# Shaping a helical minibinder against an M28 family peptidase

A tryptophan, its broad indole ring presented by a surface loop, was the landmark of the binding site on this M28 family peptidase from Acidobacteriota. The binder was a helical protein of 80 residues. All structures and binding effects described here were computed, and none should be taken as an experimental measurement.

Target sequence: MSRAKSLILAALLAPVLWAADFSGQSAYDFTAKTVAFGPRPPGSPASRKLSAWLVTTLKSFGYQVIEDRFTAKTPRGPVPMVNIIAKKPGKPGARALAVSGHYDTKVFPFTFAGANDAGSSTGAVLELARCLKGTPTAKDIYFIFHDGEEAYGEWSASDSLYGSRNLSARWRKDGTLARLDALINLDMIGDKDLHIVEEEYSSEVLRRLLWDVAARKGYQRHFDGGRFAVEDDHVPYLRLGVRALNLIDFSFGPNHSWWHTPQDTMDKLSPQSFQIVGSVVAETILVLDRQ

Starting binder sequence: DKLSILKGQIKRAEKIAKNIKDKGEKPSSKEFQYLKYMLSDIKHQLKLDFKFFNDKEHRKPLKKYFKKYKKLKKFIKKYE

Co-folded model of the target and the binder:
């Protein structure tokens, strides 16, 4: 066989490995861009600019983008909200996976940058969408940016989780929820001193799978935050029978002292923390895709 | 320690309340609202920790933290 035929065969066998190459620096930069819009309460001008930027950026990756618009009844009256969803198609008739984070900031009487809560989640999910855009999958993958995670007053069933309650209910009605094999929610994952907790609501099956991925990558020391209960955007999906996992660092600052304070700023975050969480999540998605 | 987050939230709120008391003047509108948000977060975490961790080891500390929360709530109510 001639050298020319051997080169043609080698070119046909050229790497088709479109591995997810999650970039902690890119996620950090997306987070910085998110925070640069200022405080992002639902329905605010900054929130609208951020959601428009998310839509434009996700479309630039080649995704179909769905805008789940609704008006929430809140203690402050009606508030227009929008969940942003990018769909990465799998094979026809496929099951689905989701990864999510919220993109709103809680309303405070002080300026709240919300770099970790929840700028870090917004940036990480956006980078997951970027790094997976070229990776073939069997299942559909939804990248979800939830609006209105935060309560306006005292956290309750009716004052919290506005976006995830709306989307999970809509997806139950239209049949999308029945296709959803797993949801992985990210919240507060950019902390320089990263210690992801075993969150009590979360699916043990999903947690064990993801922790196994983390250990194989040598990151077990960052998935050691202990057991804590945190009600978050995964809970509405769990209540409707979807297996869901919440990845959260619930030790943000000494004795959790930076959470919901003016100290939640970009200088508390590290590209390395994004690299750790994002690479584990990306690999876990690919593992779940083969199941 | 499964109650460390709740403990830390309470300690921080107690420090702010002590600073307000030591000044001898009523808190600013901003200080008052901030303490209210902290108490709201503490209340929710108490609910969750009682739901998931109210066992022999943690029952006594949980009751102590609930009493501390009630004392803080009574303190802030003075300024409503």
């Amino acid at each position: 066989m001639s050298r020319a035929k051997s080169l043609i065969l080698a070119a046909l066998l050229a790497p088709v490995l479109w591995a997810a190459d999650f970039s902690g620096q890119s996620a950090y930069d997306f987070t910085a861009k998110t925070v640069a819009f200022g405080p992002r309460p639902p329905g605010s001008p900054a929130s609208r600019k951020l959601s428009a930027w998310l839509v434009t950026t996700l479309k630039s990756f080649g995704y179909q983008v769905i805008e789940d618009r609704f008006t929430a009844k809140t203690p402050r009256g009606p508030v227009p909200m929008v969940n942003i969803i990018a769909k990465k198609p799998g094979k026809p008739g496929a099951r689905a996976l989701a990864v999510s984070g919220h993109y709103d900031t809680k309303v405070f009487p002080f300026t709240f940058a919300g770099a970790n809560d929840a700028g870090s989640s917004t940036g990480a999910v956006l980078e997951l969408a970027r790094c997976l855009k070229g990776t073939p999958t069997a299942k559909d993958i939804y990248f979800i940016f939830h609006d209105g995670e935060e309560a306006y007053g005292e956290w309750s069933a009716s004052d919290s989780l506005y976006g995830s309650r709306n989307l999970s209910a809509r997806w139950r009605k239209d049949g999308t929820l029945a296709r959803l094999d797993a949801l992985i929610n990210l919240d507060m994952i950019g902390d320089k001193d990263l210690h992801i907790v075993e969150e009590e609501y979360s699916s043990e099956v999903l947690r064990r799978l993801l922790w196994d991925v983390a250990a194989r990558k040598g990151y077990q020391r960052h998935f050691d935050g202990g057991r804590f209960a945190v009600e978050d955007d995964h809970v509405p999906y769990l209540r409707l029978g979807v297996r869901a996992l919440n990845l959260i660092d619930f030790s943000f600052g000494p004795n959790h002292s930076w959470w919901h304070t003016p100290q939640d700023t970009m200088d508390k975050l590290s590209p390395q923390s994004f690299q750790i969480v994002g690479s584990v999540v990306a690999e876990t998605i690919l593992v779940l895709d083969r199941q | 320690d499964k109650l460390s987050i709740l403990k830390g939230q309470i300690k921080r709120a107690e420090k702010i309340a002590k600073n307000i008391k030591d000044k001898g003047e009523k808190p600013s509108s901003k200080e008052f609202q901030y303490l209210k948000y902290m108490l709201s977060d503490i209340k929710h975490q108490l609910k969750l920790d009682f739901k998931f961790f109210n066992d022999k080891e943690h029952r006594k500390p949980l009751k102590k933290y609930f009493k501390k929360y009630k004392k803080l709530k009574k303190f802030i109510k003075k300024y409503e």

The tryptophan was the target's W259, and the binder's second helix ran past it, from target F108 and P109 at one end to E200 and Y201 at the other. The first helix lay alongside, against target F228, F250 and S257. Each mutant was made from, and compared with, the best design so far, called the parent sequence.

## The surface around target F228 and A229

The first mutant combined I to Y at position 5, Q to M at position 45 and F to N at position 52, and its predicted affinity was far lower. In the parent, binder I5 lay against target F228, F250 and H256, Q45 hydrogen-bonded to the target's A229 backbone, and F52 covered target E200, Y201 and A229. Methionine could not make that bond, and asparagine offered little nonpolar surface. The mutant could not be placed reliably on the target, and no single substitution could be blamed.

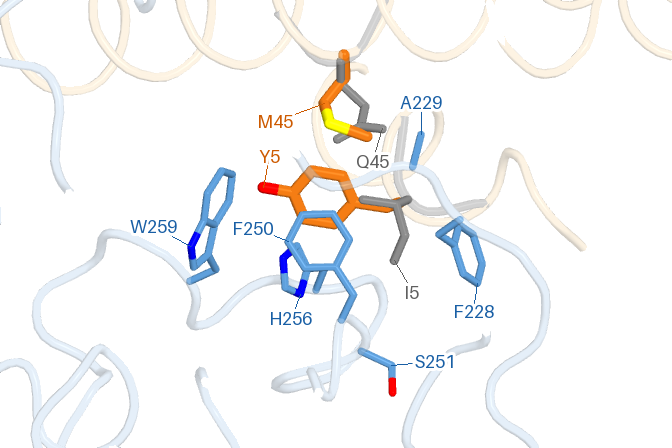
I to Y at position 5 and Q to M at position 45, overlaid on the parent's pose near target F228, A229 and F250, with old side chains gray, new ones orange and target residues blue. Each close-up shows one of several predicted models, with close polar atoms joined by dashes; some don't hold up in repeat predictions, and the text doesn't count them.

With G to N at position 8 and F to I at position 52, the next mutant came out far behind in the prediction. Binder G8 had only grazed target N255, whereas F52 was well seated. Isoleucine kept the greasy character but not the flat ring, which may have mattered, although the binding mode was too uncertain to tell.

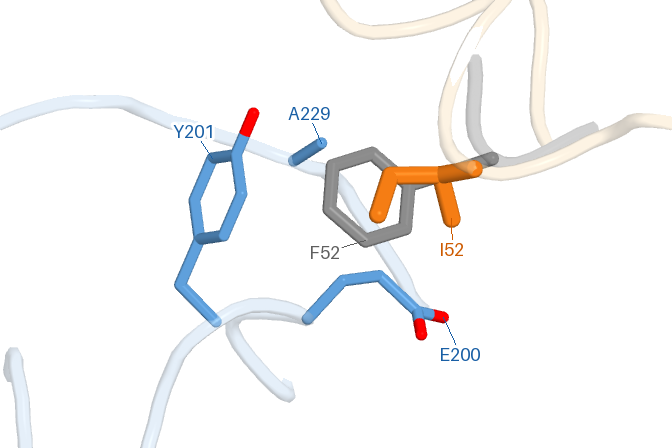
F to I at position 52, beside target E200, Y201 and A229.

I to R at position 5, H to Y at position 44 and F to M at position 53 gave a far lower predicted affinity. Arginine brought charge to a largely aromatic patch. Binder H44 had rested on target W155 and hydrogen-bonded to E231, an arrangement the longer tyrosine might not reproduce, and F53 had lain against target E200 and F228. No dependable complex emerged.

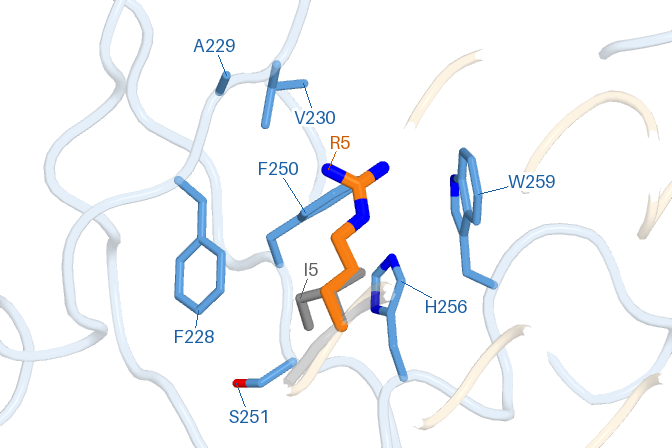
I to R at position 5, overlaid on the parent's pose near target F228, F250 and H256.

A mutant carrying Y to F at position 37 and F to L at position 53 fell far behind in the prediction. Binder Y37 had leaned on target F108 and P109 and lost only a hydroxyl, while position 53 lost its ring. The latter seemed the likelier cause, but without a trustworthy pose this remained an inference.

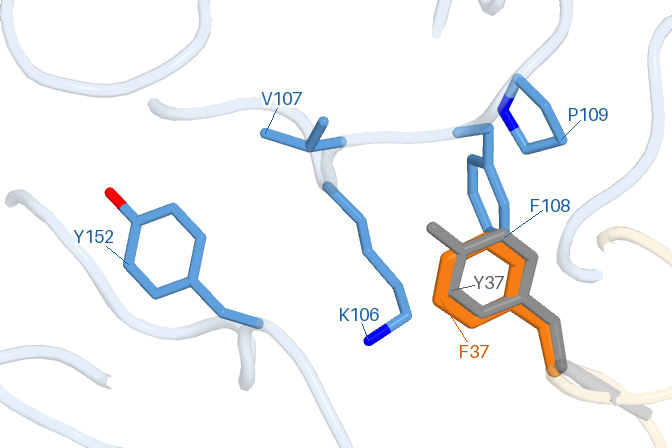
Y to F at position 37, beside target K106, F108 and P109.

## The target's W259 loop and the Y201 end

Predicted affinity was far lower after Y to Q at position 34 and D to S at position 41. Binder Y34 had contacted target F110 and T261, and D41 had sat against target W259 while hydrogen-bonding to H260. Glutamine removed an aromatic face, and serine was shorter than aspartate and uncharged. Either might explain why the mutant had no well-defined position on the target.

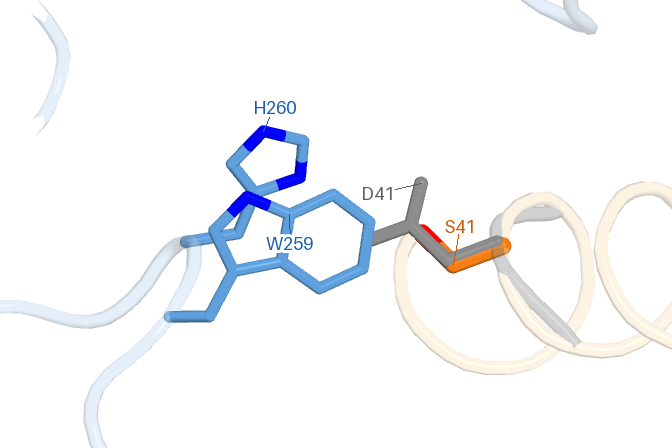
D to S at position 41, overlaid on the parent's pose beside target W259 and H260.

The next substitutions were K to L at position 2, Y to E at position 34 and L to Y at position 48, and the mutant came out far behind in the prediction. Binder K2 had been peripheral, but L48 had nestled among target Y201, A229 and V230, where tyrosine may have been too large. Glutamate also replaced the ring facing target F110 with a charge. The modelled complex was again unreliable.

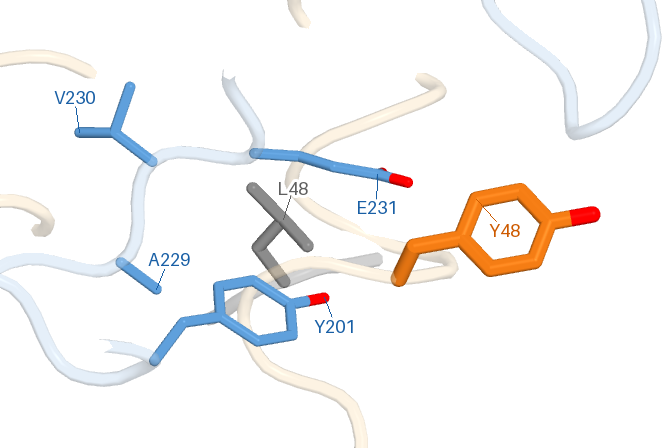
L to Y at position 48, overlaid on the parent's pose among target Y201, A229, V230 and E231.

S to T at position 4, together with F to Y at position 52, left predicted affinity far lower. The binder shifted: Y52 merely brushed target E200, binder L48 came away from target V230, and T4 lost the faint contact serine had made with target F228. The added hydroxyl plausibly did not fit where phenylalanine had sat. Every mutant altered at position 52 had now fared badly, although each carried other substitutions.

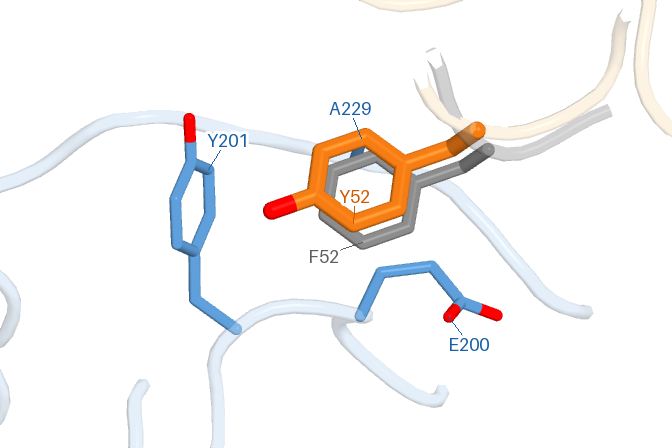
F to Y at position 52, beside target E200, Y201 and A229.

A mutant with K to Y at position 30 and D to H at position 41 came out behind in the prediction. Binder Y30 settled against target F110, which lysine had hardly reached, and H41 still touched target W259, but the hydrogen bond from position 41 to H260 was gone. Other contacts rearranged, with binder Y34 bonding to the target's H260 backbone and L48 leaving target V230. The loss of aspartate's bond may have outweighed the new packing.

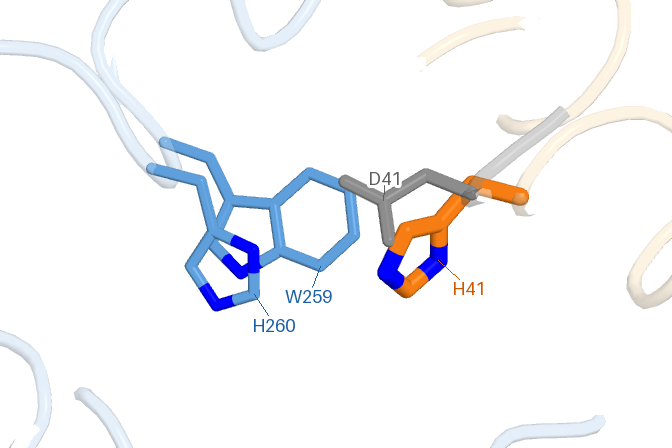
D to H at position 41, beside target W259 and H260.

Q to M at position 9 and R to M at position 12 gave a higher predicted affinity. Binder Q9 had scarcely reached target W259, whereas M9 lay against it, and M12 kept arginine's contact with target S257 without the charge. Binder I5 also gained contact with target S251. Flexible, nonpolar side chains apparently suited this loop, though their separate contributions were unresolved. This mutant became the parent sequence.

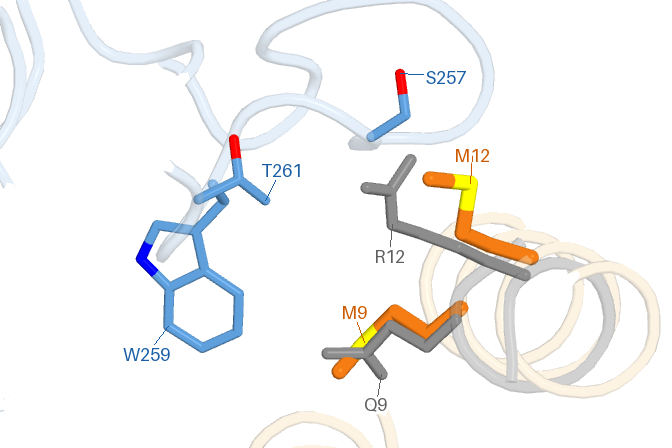
Q to M at position 9 and R to M at position 12, beside target S257, W259 and T261.

## The acidic edges and the centre of the site

Predicted affinity was about unchanged by S to T at position 28, K to L at position 51 and F to Y at position 53. Binder position 28 stayed clear of the target, and position 51 still only skimmed target Y201. Y53 gave up phenylalanine's packing on target F228 but hydrogen-bonded to E200 and the R227 backbone, apparently an even exchange. The parent was retained.

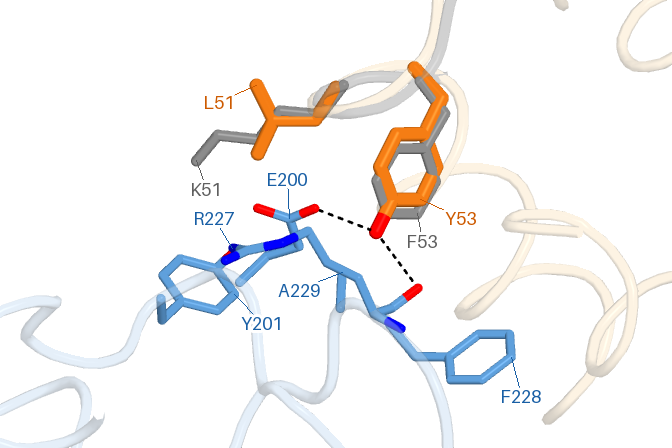
F to Y at position 53 and K to L at position 51, near target E200, Y201, R227 and F228.

D to N at position 1, K to R at position 51 and F to Y at position 66 put the next mutant far behind in the prediction. Binder position 1 lost a glancing contact with target F228, R51 remained at the fringe of target Y201, and position 66 stayed off the interface. Binder K2 moved close to target R227, a possible repulsion, but the contacts did not readily explain so large a drop.

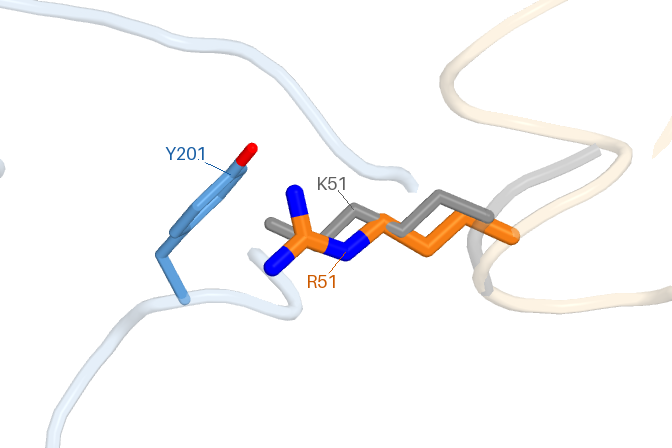
K to R at position 51, beside target Y201.

For K to P at position 2 with K to I at position 43, predicted affinity was far lower. Proline was as peripheral as the lysine it replaced. Binder I43 still touched target E154 but could not keep lysine's salt bridge. Binder K47 paired with E154 instead, while L48 slipped off target V230, suggesting that the replacement bridge was not equivalent.

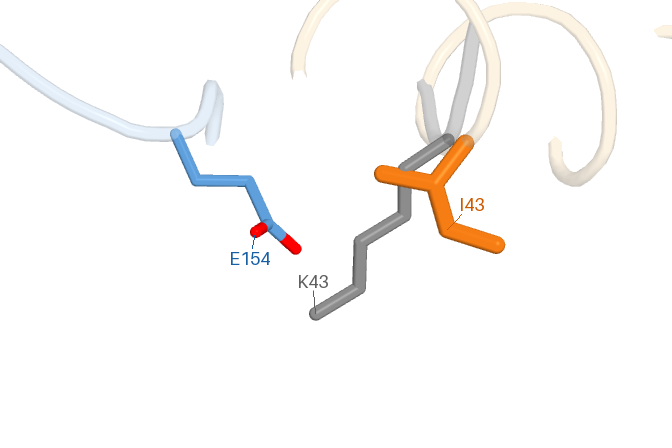
K to I at position 43, beside target E154.

The combination of I to Y at position 5, M to G at position 12 and D to N at position 41 came out far behind in the prediction. Tyrosine added bulk against target F228 and F250. Glycine removed the side chain touching target S257 and tends to destabilize helices, while asparagine kept aspartate's shape beside target H260 without its charge. No credible pose was available to distinguish these explanations.

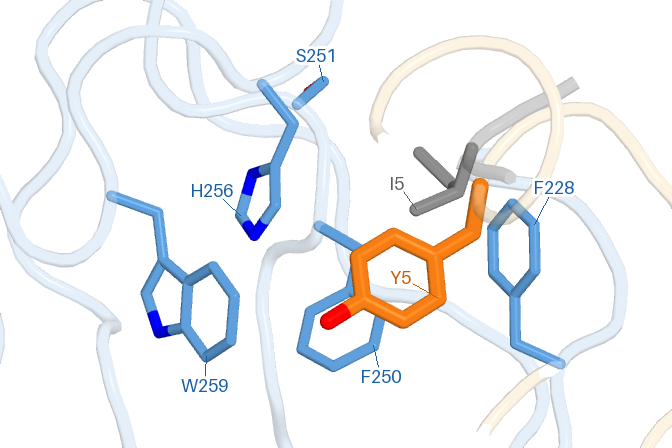
I to Y at position 5, among target F228, F250, S251, H256 and W259.

## The target's F108 loop and the binder's N terminus

A mutant with K to P at position 2, M to Q at position 9 and Y to I at position 37 drew level with the parent in the prediction and was not carried forward. Binder Q9 withdrew from target W259. I37 kept tyrosine's contact with target F108 but not P109, which binder K30 took up, and binder Y34 and S40 bonded to the target backbone at H260 and G153. Gains may have offset losses. The tolerance of P2 here also pointed to position 43 as the likelier cause of the earlier drop.

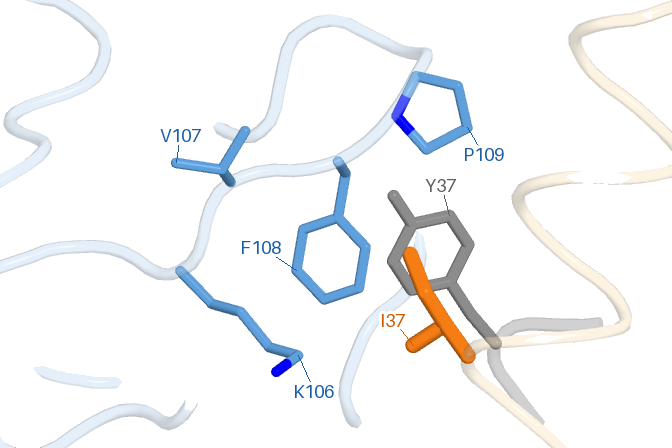
Y to I at position 37, beside target K106, V107, F108 and P109.

Predicted affinity was lower with K to Y at position 2 and K to R at position 51. Binder Y2 made firmer contact with target R227 than lysine had, but R51, in place of a lysine near target Y201, approached the target's positively charged R239. That repulsion may have contributed, as may the separation of binder Q33 from target P109.

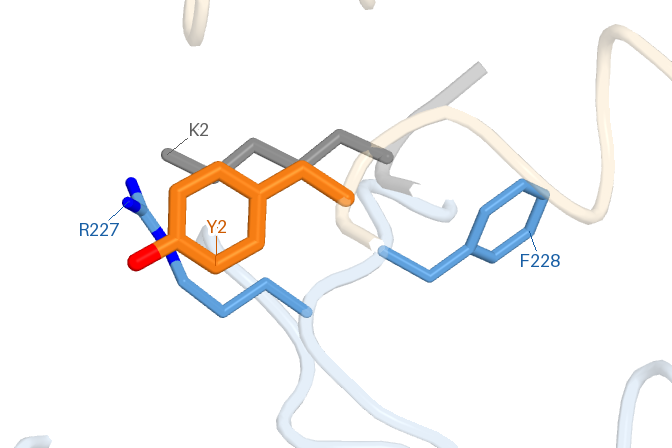
K to Y at position 2, beside target R227 and F228.

D to Y at position 1, D to W at position 41 and L to W at position 48 left the mutant far behind in the prediction. Binder D1 had been marginal, but tryptophan could not mimic D41 beside target H260 and probably crowded the space that L48 filled between target Y201, A229 and V230. The binder's placement was too doubtful to confirm either.

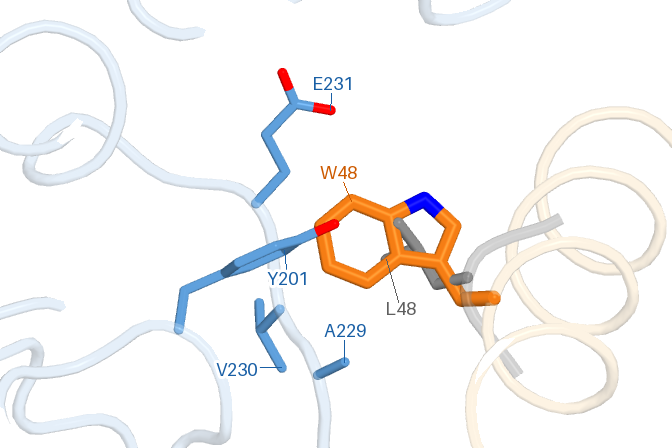
L to W at position 48, among target Y201, A229, V230 and E231.

With S to D at position 4, Q to E at position 33 and Y to I at position 37, the mutant came out ahead in the prediction. Binder D4 rested on target F228, which serine had only brushed, E33 kept glutamine's contact with target P109, and I37 lay against target F108. Binder M9 gained target F250, K30 gained P109, and Y34 gained F108. The smaller isoleucine may have let its neighbours settle closer, but no substitution was isolated. All three were kept.

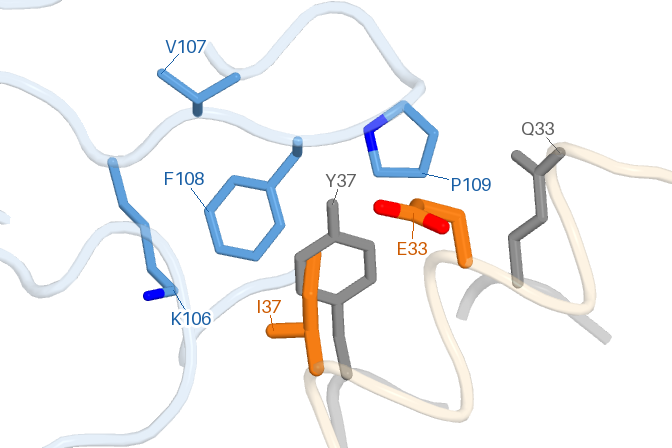
Y to I at position 37 and Q to E at position 33, beside target K106, V107, F108 and P109.

## The interface as a whole

That last mutant was the best design overall. It differed from the start by D4, M9, M12, E33 and I37, its interface was modelled with confidence, and its predicted affinity was far higher than the starting design's.

Final binder sequence: DKLDILKGMIKMAEKIAKNIKDKGEKPSSKEFEYLKIMLSDIKHQLKLDFKFFNDKEHRKPLKKYFKKYKKLKKFIKKYE

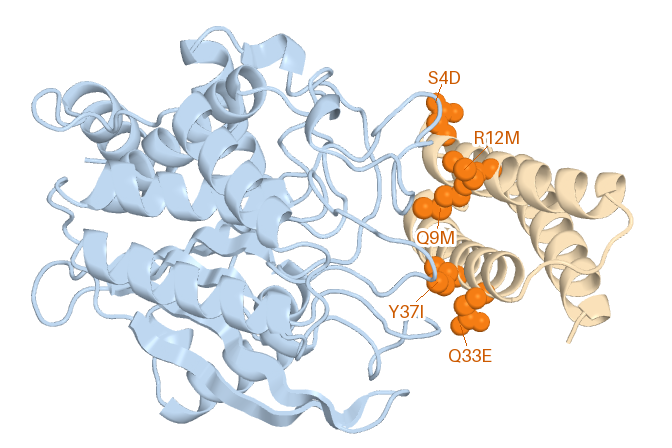
The final complex, with the target pale blue, the binder pale orange and side chains that differ from the start as orange spheres.

Because substitutions came in groups, the preference at each position was inferred. On the binder's second helix, the predictions favored an aromatic Y34 against target F108 and F110, a small acidic D41 at W259 and H260, and a positive K43 opposite E154. They also favored keeping H44 at target W155 and E231, Q45 at the A229 backbone, and L48 and F52 against Y201 and A229. Binder position 53 accepted phenylalanine or tyrosine, and isoleucine sufficed at position 37.

On the first helix, the predictions favored a compact, nonpolar I5 against target F228 and F250, with methionines at positions 9 and 12 along the W259 loop. They argued against large rings at binder positions 5, 41 and 48, against replacing F52 even with tyrosine, and against arginine at position 51, where it could approach the target's R239.